Mutating a minibinder against an Eikenella CPCC protein

The starting design is a helical minibinder of 81 residues: SNEFLDEYFSRHDRGLSDDDERRVREYFELAKDALRRYRNGEGDVEYNFQRARNLQLLIIRILKRAGYTHEEIFELFREIR

Its target is a cysteine-rich CPCC domain-containing protein from Eikenella: MVIDREQAMRQLAEHEISQLSDEQKLNLVLDYWYLFEDFDLSHELKFFLANHEAESLTEYTDFFRLIVLIGLADKCKIFNNKYLAEELKRYTQNEFQVSGNEKQTLSPCPCCSFYSLSPPTDYAVCPICQWENDGTAGEQYSAINRGTLSRYRENFLKKHSKSPLQTKYIL

Modelled complex:
Amino acid sequence: MVIDREQAMRQLAEHEISQLSDEQKLNLVLDYWYLFEDFDLSHELKFFLANHEAESLTEYTDFFRLIVLIGLADKCKIFNNKYLAEELKRYTQNEFQVSGNEKQTLSPCPCCSFYSLSPPTDYAVCPICQWENDGTAGEQYSAINRGTLSRYRENFLKKHSKSPLQTKYIL
Amino acid sequence: SNEFLDEYFSRHDRGLSDDDERRVREYFELAKDALRRYRNGEGDVEYNFQRARNLQLLIIRILKRAGYTHEEIFELFREIR
């Protein structure tokens, strides 16, 4: 079965949400509370978010389900097409071929080189190597990363020298 | 200096380093400015929105690493908006 990347990410999100507790889903809603203004959300949900404080949200209900799905799908954007297909097979027992440009919306992280940052990349945080892209380069000291880009990269490569990261991510 | 931020860090003393506090203060002002430009339609609106989003995520990361709660971070973001 051939599907595009966006469909694959949405289907994976539907499977992943079924594995989450209500507490885990609530934490995801809170993590995205101020970050989902550009999400395609219902008017009712947008109105609720605009008129309530985050601390008033003490329990998860399926009223917030779309936020969780969008957030889970967004996390999948860094996976390569082969990995998306493998994860769908693991959940569904069906063979998939995922089509689409893996690099269309992403730029390479200056630290790990994986395609993981949405442009504009200034101040973006790499979800793979955790580099906080503060504009420092090479041997410049980065206060926020507590080191240089070069040292951070060396430590990341050493930590993952035996990890098959290329089987999951886009290089 | 910023009177709100002075009070905020006084109330929420989590042992944030001087360097990290200075960076949060800088990113706070940059995020406020980017959101203001976004709301006013100044320059590239999409760029300013995404820049503000990146800066807010960076603030979250610094504060969470220092042990701040979602509630404490949301207090800061209400002032940015």

Every structure and binding effect described here is computed, not measured.

The binder's third helix lies across the target, with N54, L55 and L58 against target Y123, while R51 and R61 form salt bridges with target D122 and E132. In the fourth helix, F74 rests among target L30, W33, Y34 and A54. This design is the first running best.

1. Here is what R53H, F74L and R78K do together: they sharply lower predicted affinity. In the running best, R53 only grazes the target, F74 fills a hydrophobic patch and R78 pairs with target E55. The candidate has no reliable pose. Losing the aromatic ring may matter, but the three effects cannot be separated.

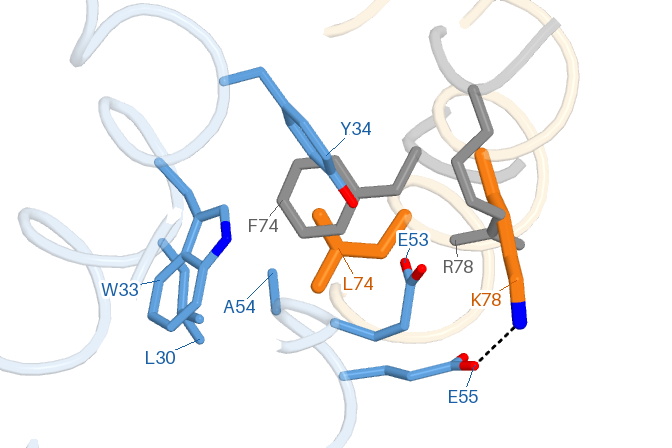
F74L and R78K near target L30, W33, Y34 and E55, with old side chains gray, new ones orange and target residues blue. The close-ups each come from a single predicted structure, whose polar contacts are dashed; the text follows the consensus of the predictions, so the two can differ.

2. With F49K in place, the target is predicted to be engaged about as well as by the running best. This third-helix position trades packing against target E37 and D38 for packing and a salt bridge with D38. The exchange appears even, and F49 stays.

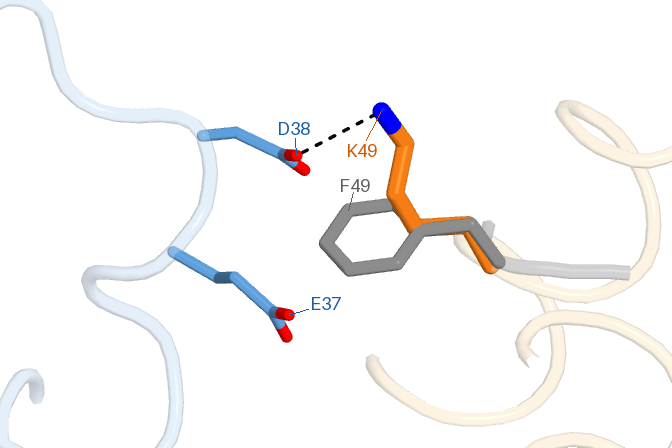
F49K beside target E37 and D38.

3. The L58F candidate is compared with the running best, and its predicted binding is worse. L58 fits against target Y123, E132 and I144. The phenylalanine version cannot be placed with confidence; perhaps the ring is too bulky for that space.

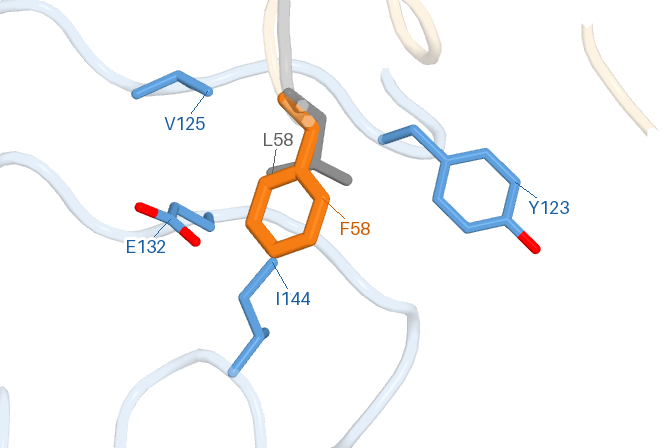
L58F laid onto the earlier design's pose, with target Y123, V125, E132 and I144.

4. Should F74Y be adopted, the target is expected to be held more weakly. Tyrosine adds a hydroxyl to the ring beside target L30 and W33. No dependable pose emerges, but burying that polar group without a partner could be costly.

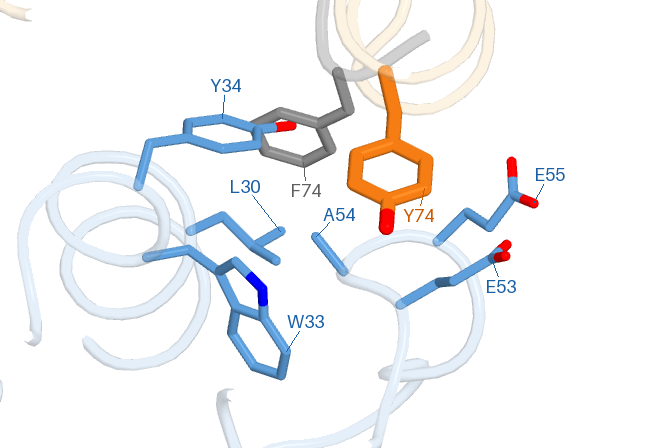
F74Y among target L30, W33, Y34 and A54.

5. Next comes D19R, which is predicted to bind far more weakly than the running best. D19, in the second helix, only brushes target A143, and the candidate's pose is uncertain. The contacts do not explain so large a loss, and the starting design stays.

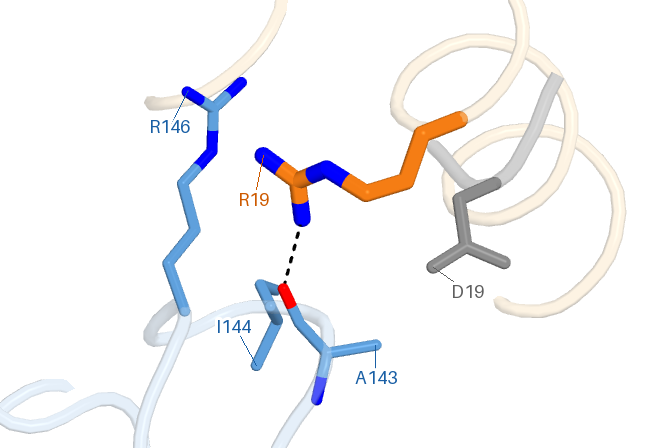
D19R near target A143, I144 and R146.

6. Here is what F49L, R53H and Q56S do to this binder: they greatly raise predicted affinity, and all three are carried forward. The pose shifts. Where R53 made little contact, H53 lies against target Y32 and Y34 and hydrogen-bonds to Y34. Position 49 moves from target E37 and D38 to Y34 and L35, while position 56 leaves target L35 and just reaches Y34. Binder R39 gains a salt bridge with target E37, and binder K64 loses one with target D31. This comparison cannot credit any single mutation.

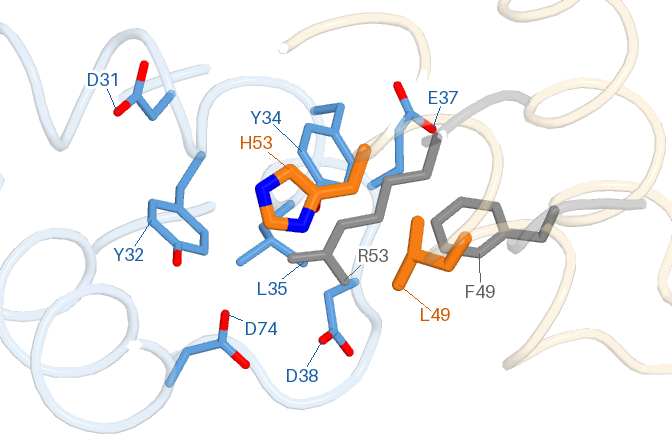
R53H and F49L with target Y32, Y34, L35, E37 and D38.

7. With E26P in place, modelled binding is far worse than for the running best. E26 scarcely meets target Y123, and the candidate has no trustworthy pose. Proline lacks the backbone hydrogen that helical bonding needs, so it probably disrupts the second helix.

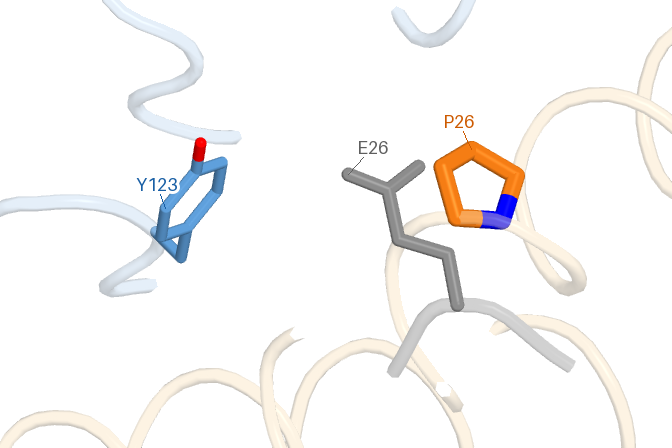
E26P near target Y123.

8. The L76V candidate is weighed against the running best, and its computed binding is better, so it is kept. Neither side chain at this fourth-helix position touches the target steadily. Binder Y38 gains contact with target F39, which may reflect a subtle repacking of the helices, but no direct contact explains the gain.

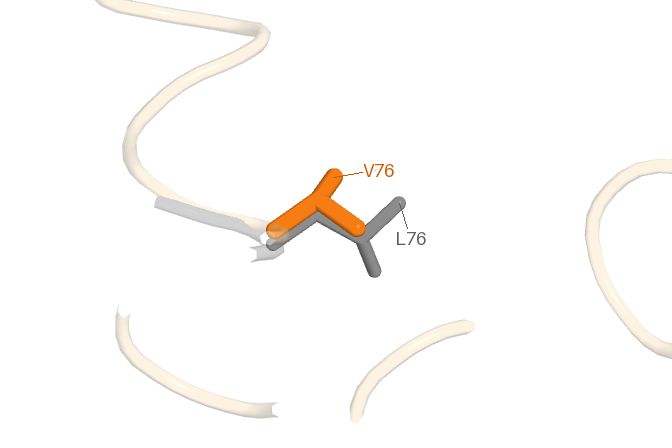
L76V, with no target residue close enough to be drawn.

9. Should H53N be adopted, the predicted hold on the target will be far weaker. H53 hydrogen-bonds to the backbone of target D31 and nestles against Y32 and Y34; asparagine meets target L35 instead. The pose shifts, and binder L35 and Y38 lose contacts. The histidine ring seems to anchor the newer pose.

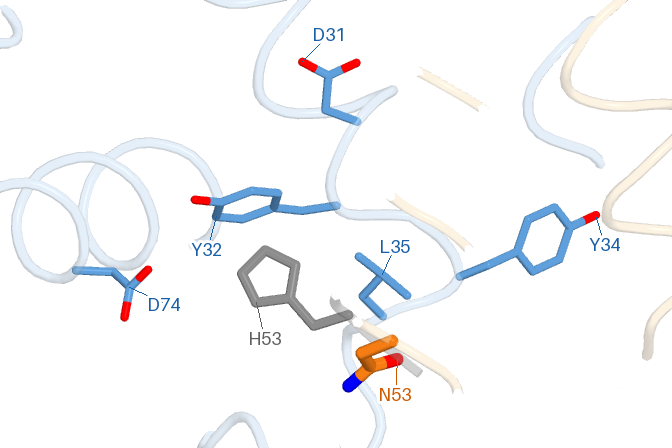
H53N with target D31, Y32, Y34 and L35.

10. R61L is evaluated next, and it is predicted to bind more weakly than the running best. Arginine lies against target V125, hydrogen-bonds to Q130 and forms a salt bridge with E132. Leucine merely touches E132, so the missing polar bonds are the likely cost.

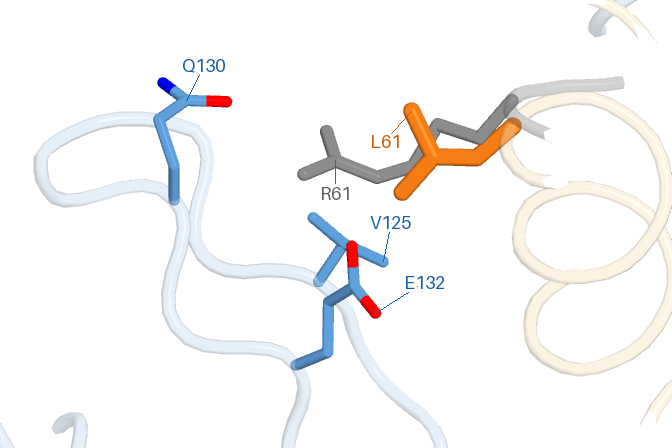
R61L beside target V125, Q130 and E132.

11. Here is what L35K, L58F and I60N do together: they greatly lower predicted affinity. In the running best, binder L35 touches target W33 and E37, binder L58 sits by target Y123, and binder I60 covers target L30. No reliable pose remains. L58F is already unfavorable alone, and replacing two hydrophobic side chains with polar ones may add to the loss.

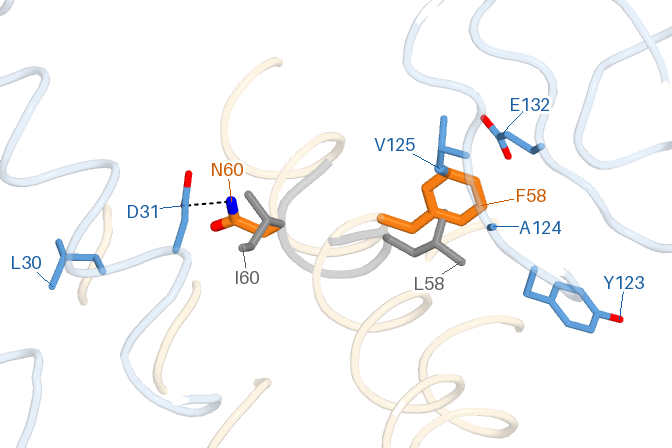
L58F and I60N near target L30, D31, Y123, V125 and E132.

12. With H70V in place, the target is predicted to be engaged better, and this candidate becomes the running best. Histidine touches target L26, N27 and L30 and hydrogen-bonds to N27. Valine gives up that bond and sits among target L26, L30 and L57. A nonpolar side chain apparently suits this leucine cluster better.

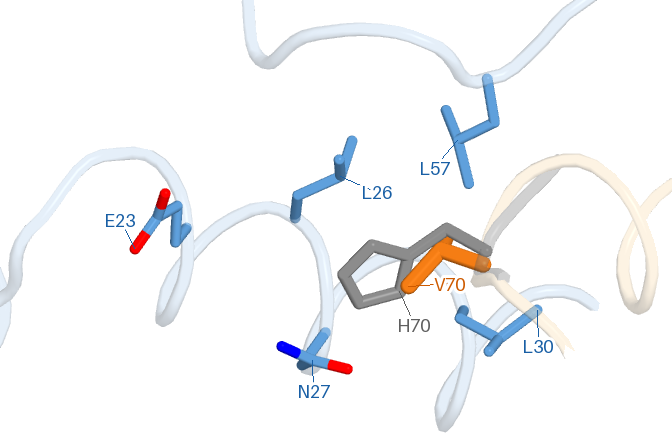
H70V among target L26, N27, L30 and L57.

13. Should I60D be adopted, the target is expected to be held far more weakly. Hydrophobic contact with target L30 gives way to a negative charge near target D31, and repulsion probably contributes. Binder L35 and R39 also lose their contacts with target E37.

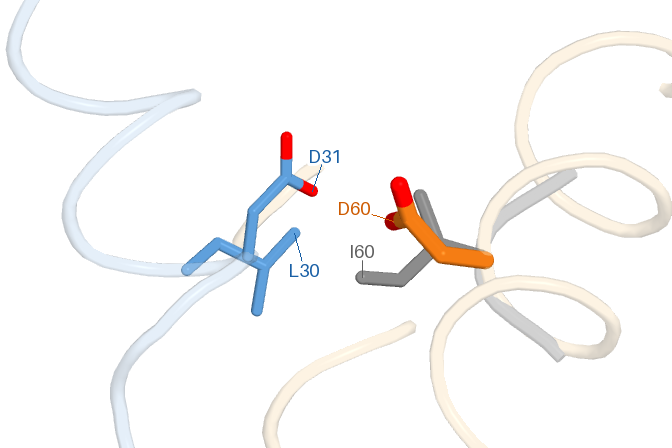
I60D beside target L30 and D31.

14. On evaluation, F77W gives far weaker modelled binding than the running best. F77, in the fourth helix, spans target L30 and W33, whereas tryptophan keeps only W33. Binder L35 and S56 lose interactions with that same target residue, suggesting that the larger ring disturbs the fit around it.

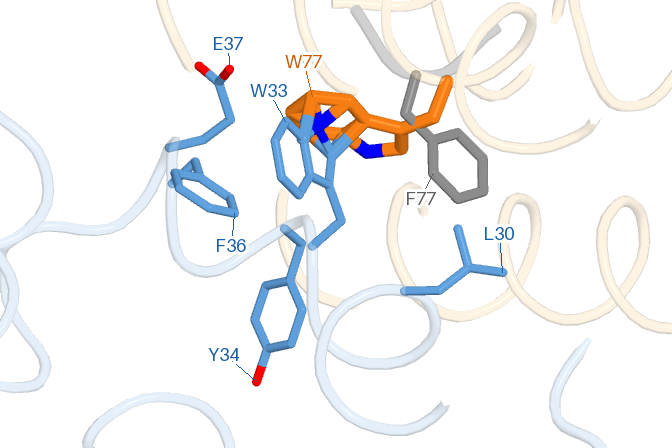
F77W with target L30, W33, Y34 and F36.

15. Here is what L49F does to this binder: it leaves predicted affinity about unchanged, so L49 stays. Leucine touches target Y34 and D38, and the restored phenylalanine adds target L35 and E37 without clear benefit. This suggests that F49L is not the main source of the gain in candidate 6.

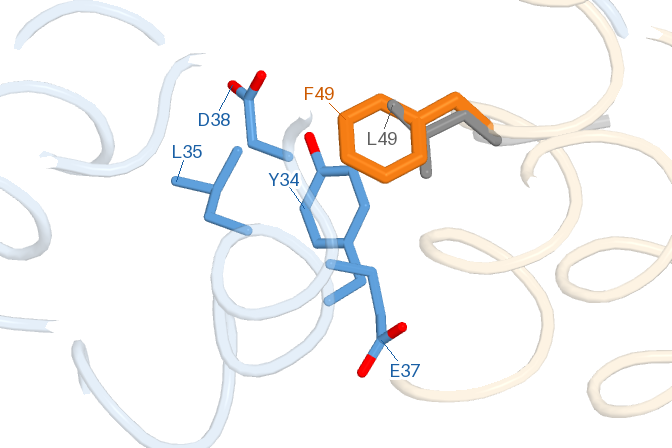
L49F beside target Y34, L35, E37 and D38.

The overall best is candidate 12, which carries F49L, R53H, Q56S, H70V and L76V. It has a confidently modelled interface and far better predicted binding than the start. Its sequence is: SNEFLDEYFSRHDRGLSDDDERRVREYFELAKDALRRYRNGEGDVEYNLQRAHNLSLLIIRILKRAGYTVEEIFEVFREIR

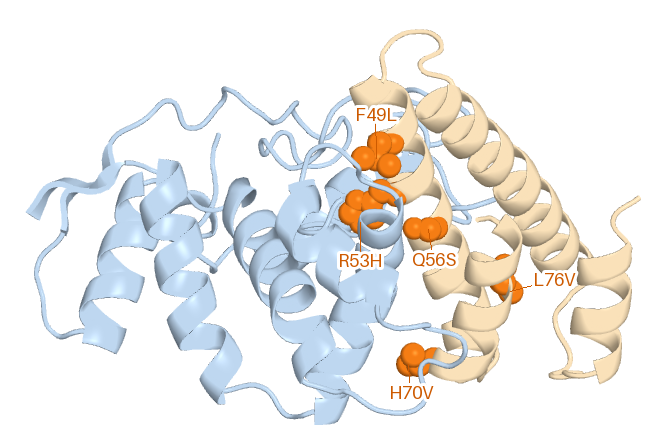
The final complex, with the target pale blue, the binder pale orange and side chains that differ from the start as orange spheres.

The predictions favor a binder that covers the target's hydrophobic patch around L30 and W33 with closely fitting nonpolar side chains: I60, V70, F74 and F77. They favor histidine at binder position 53 against target Y32 and Y34, although it does not rescue a candidate that also loses F74 and R78. Near target Y123 and E132, they prefer leucine at binder position 58 and a salt-bridging arginine at 61. Position 49 tolerates varied side chains, and valine at 76 seems to help indirectly. The modelled results argue against larger rings at 58 or 77, a hydroxyl at 74, negative charge at 60, arginine at 19 and proline within the second helix.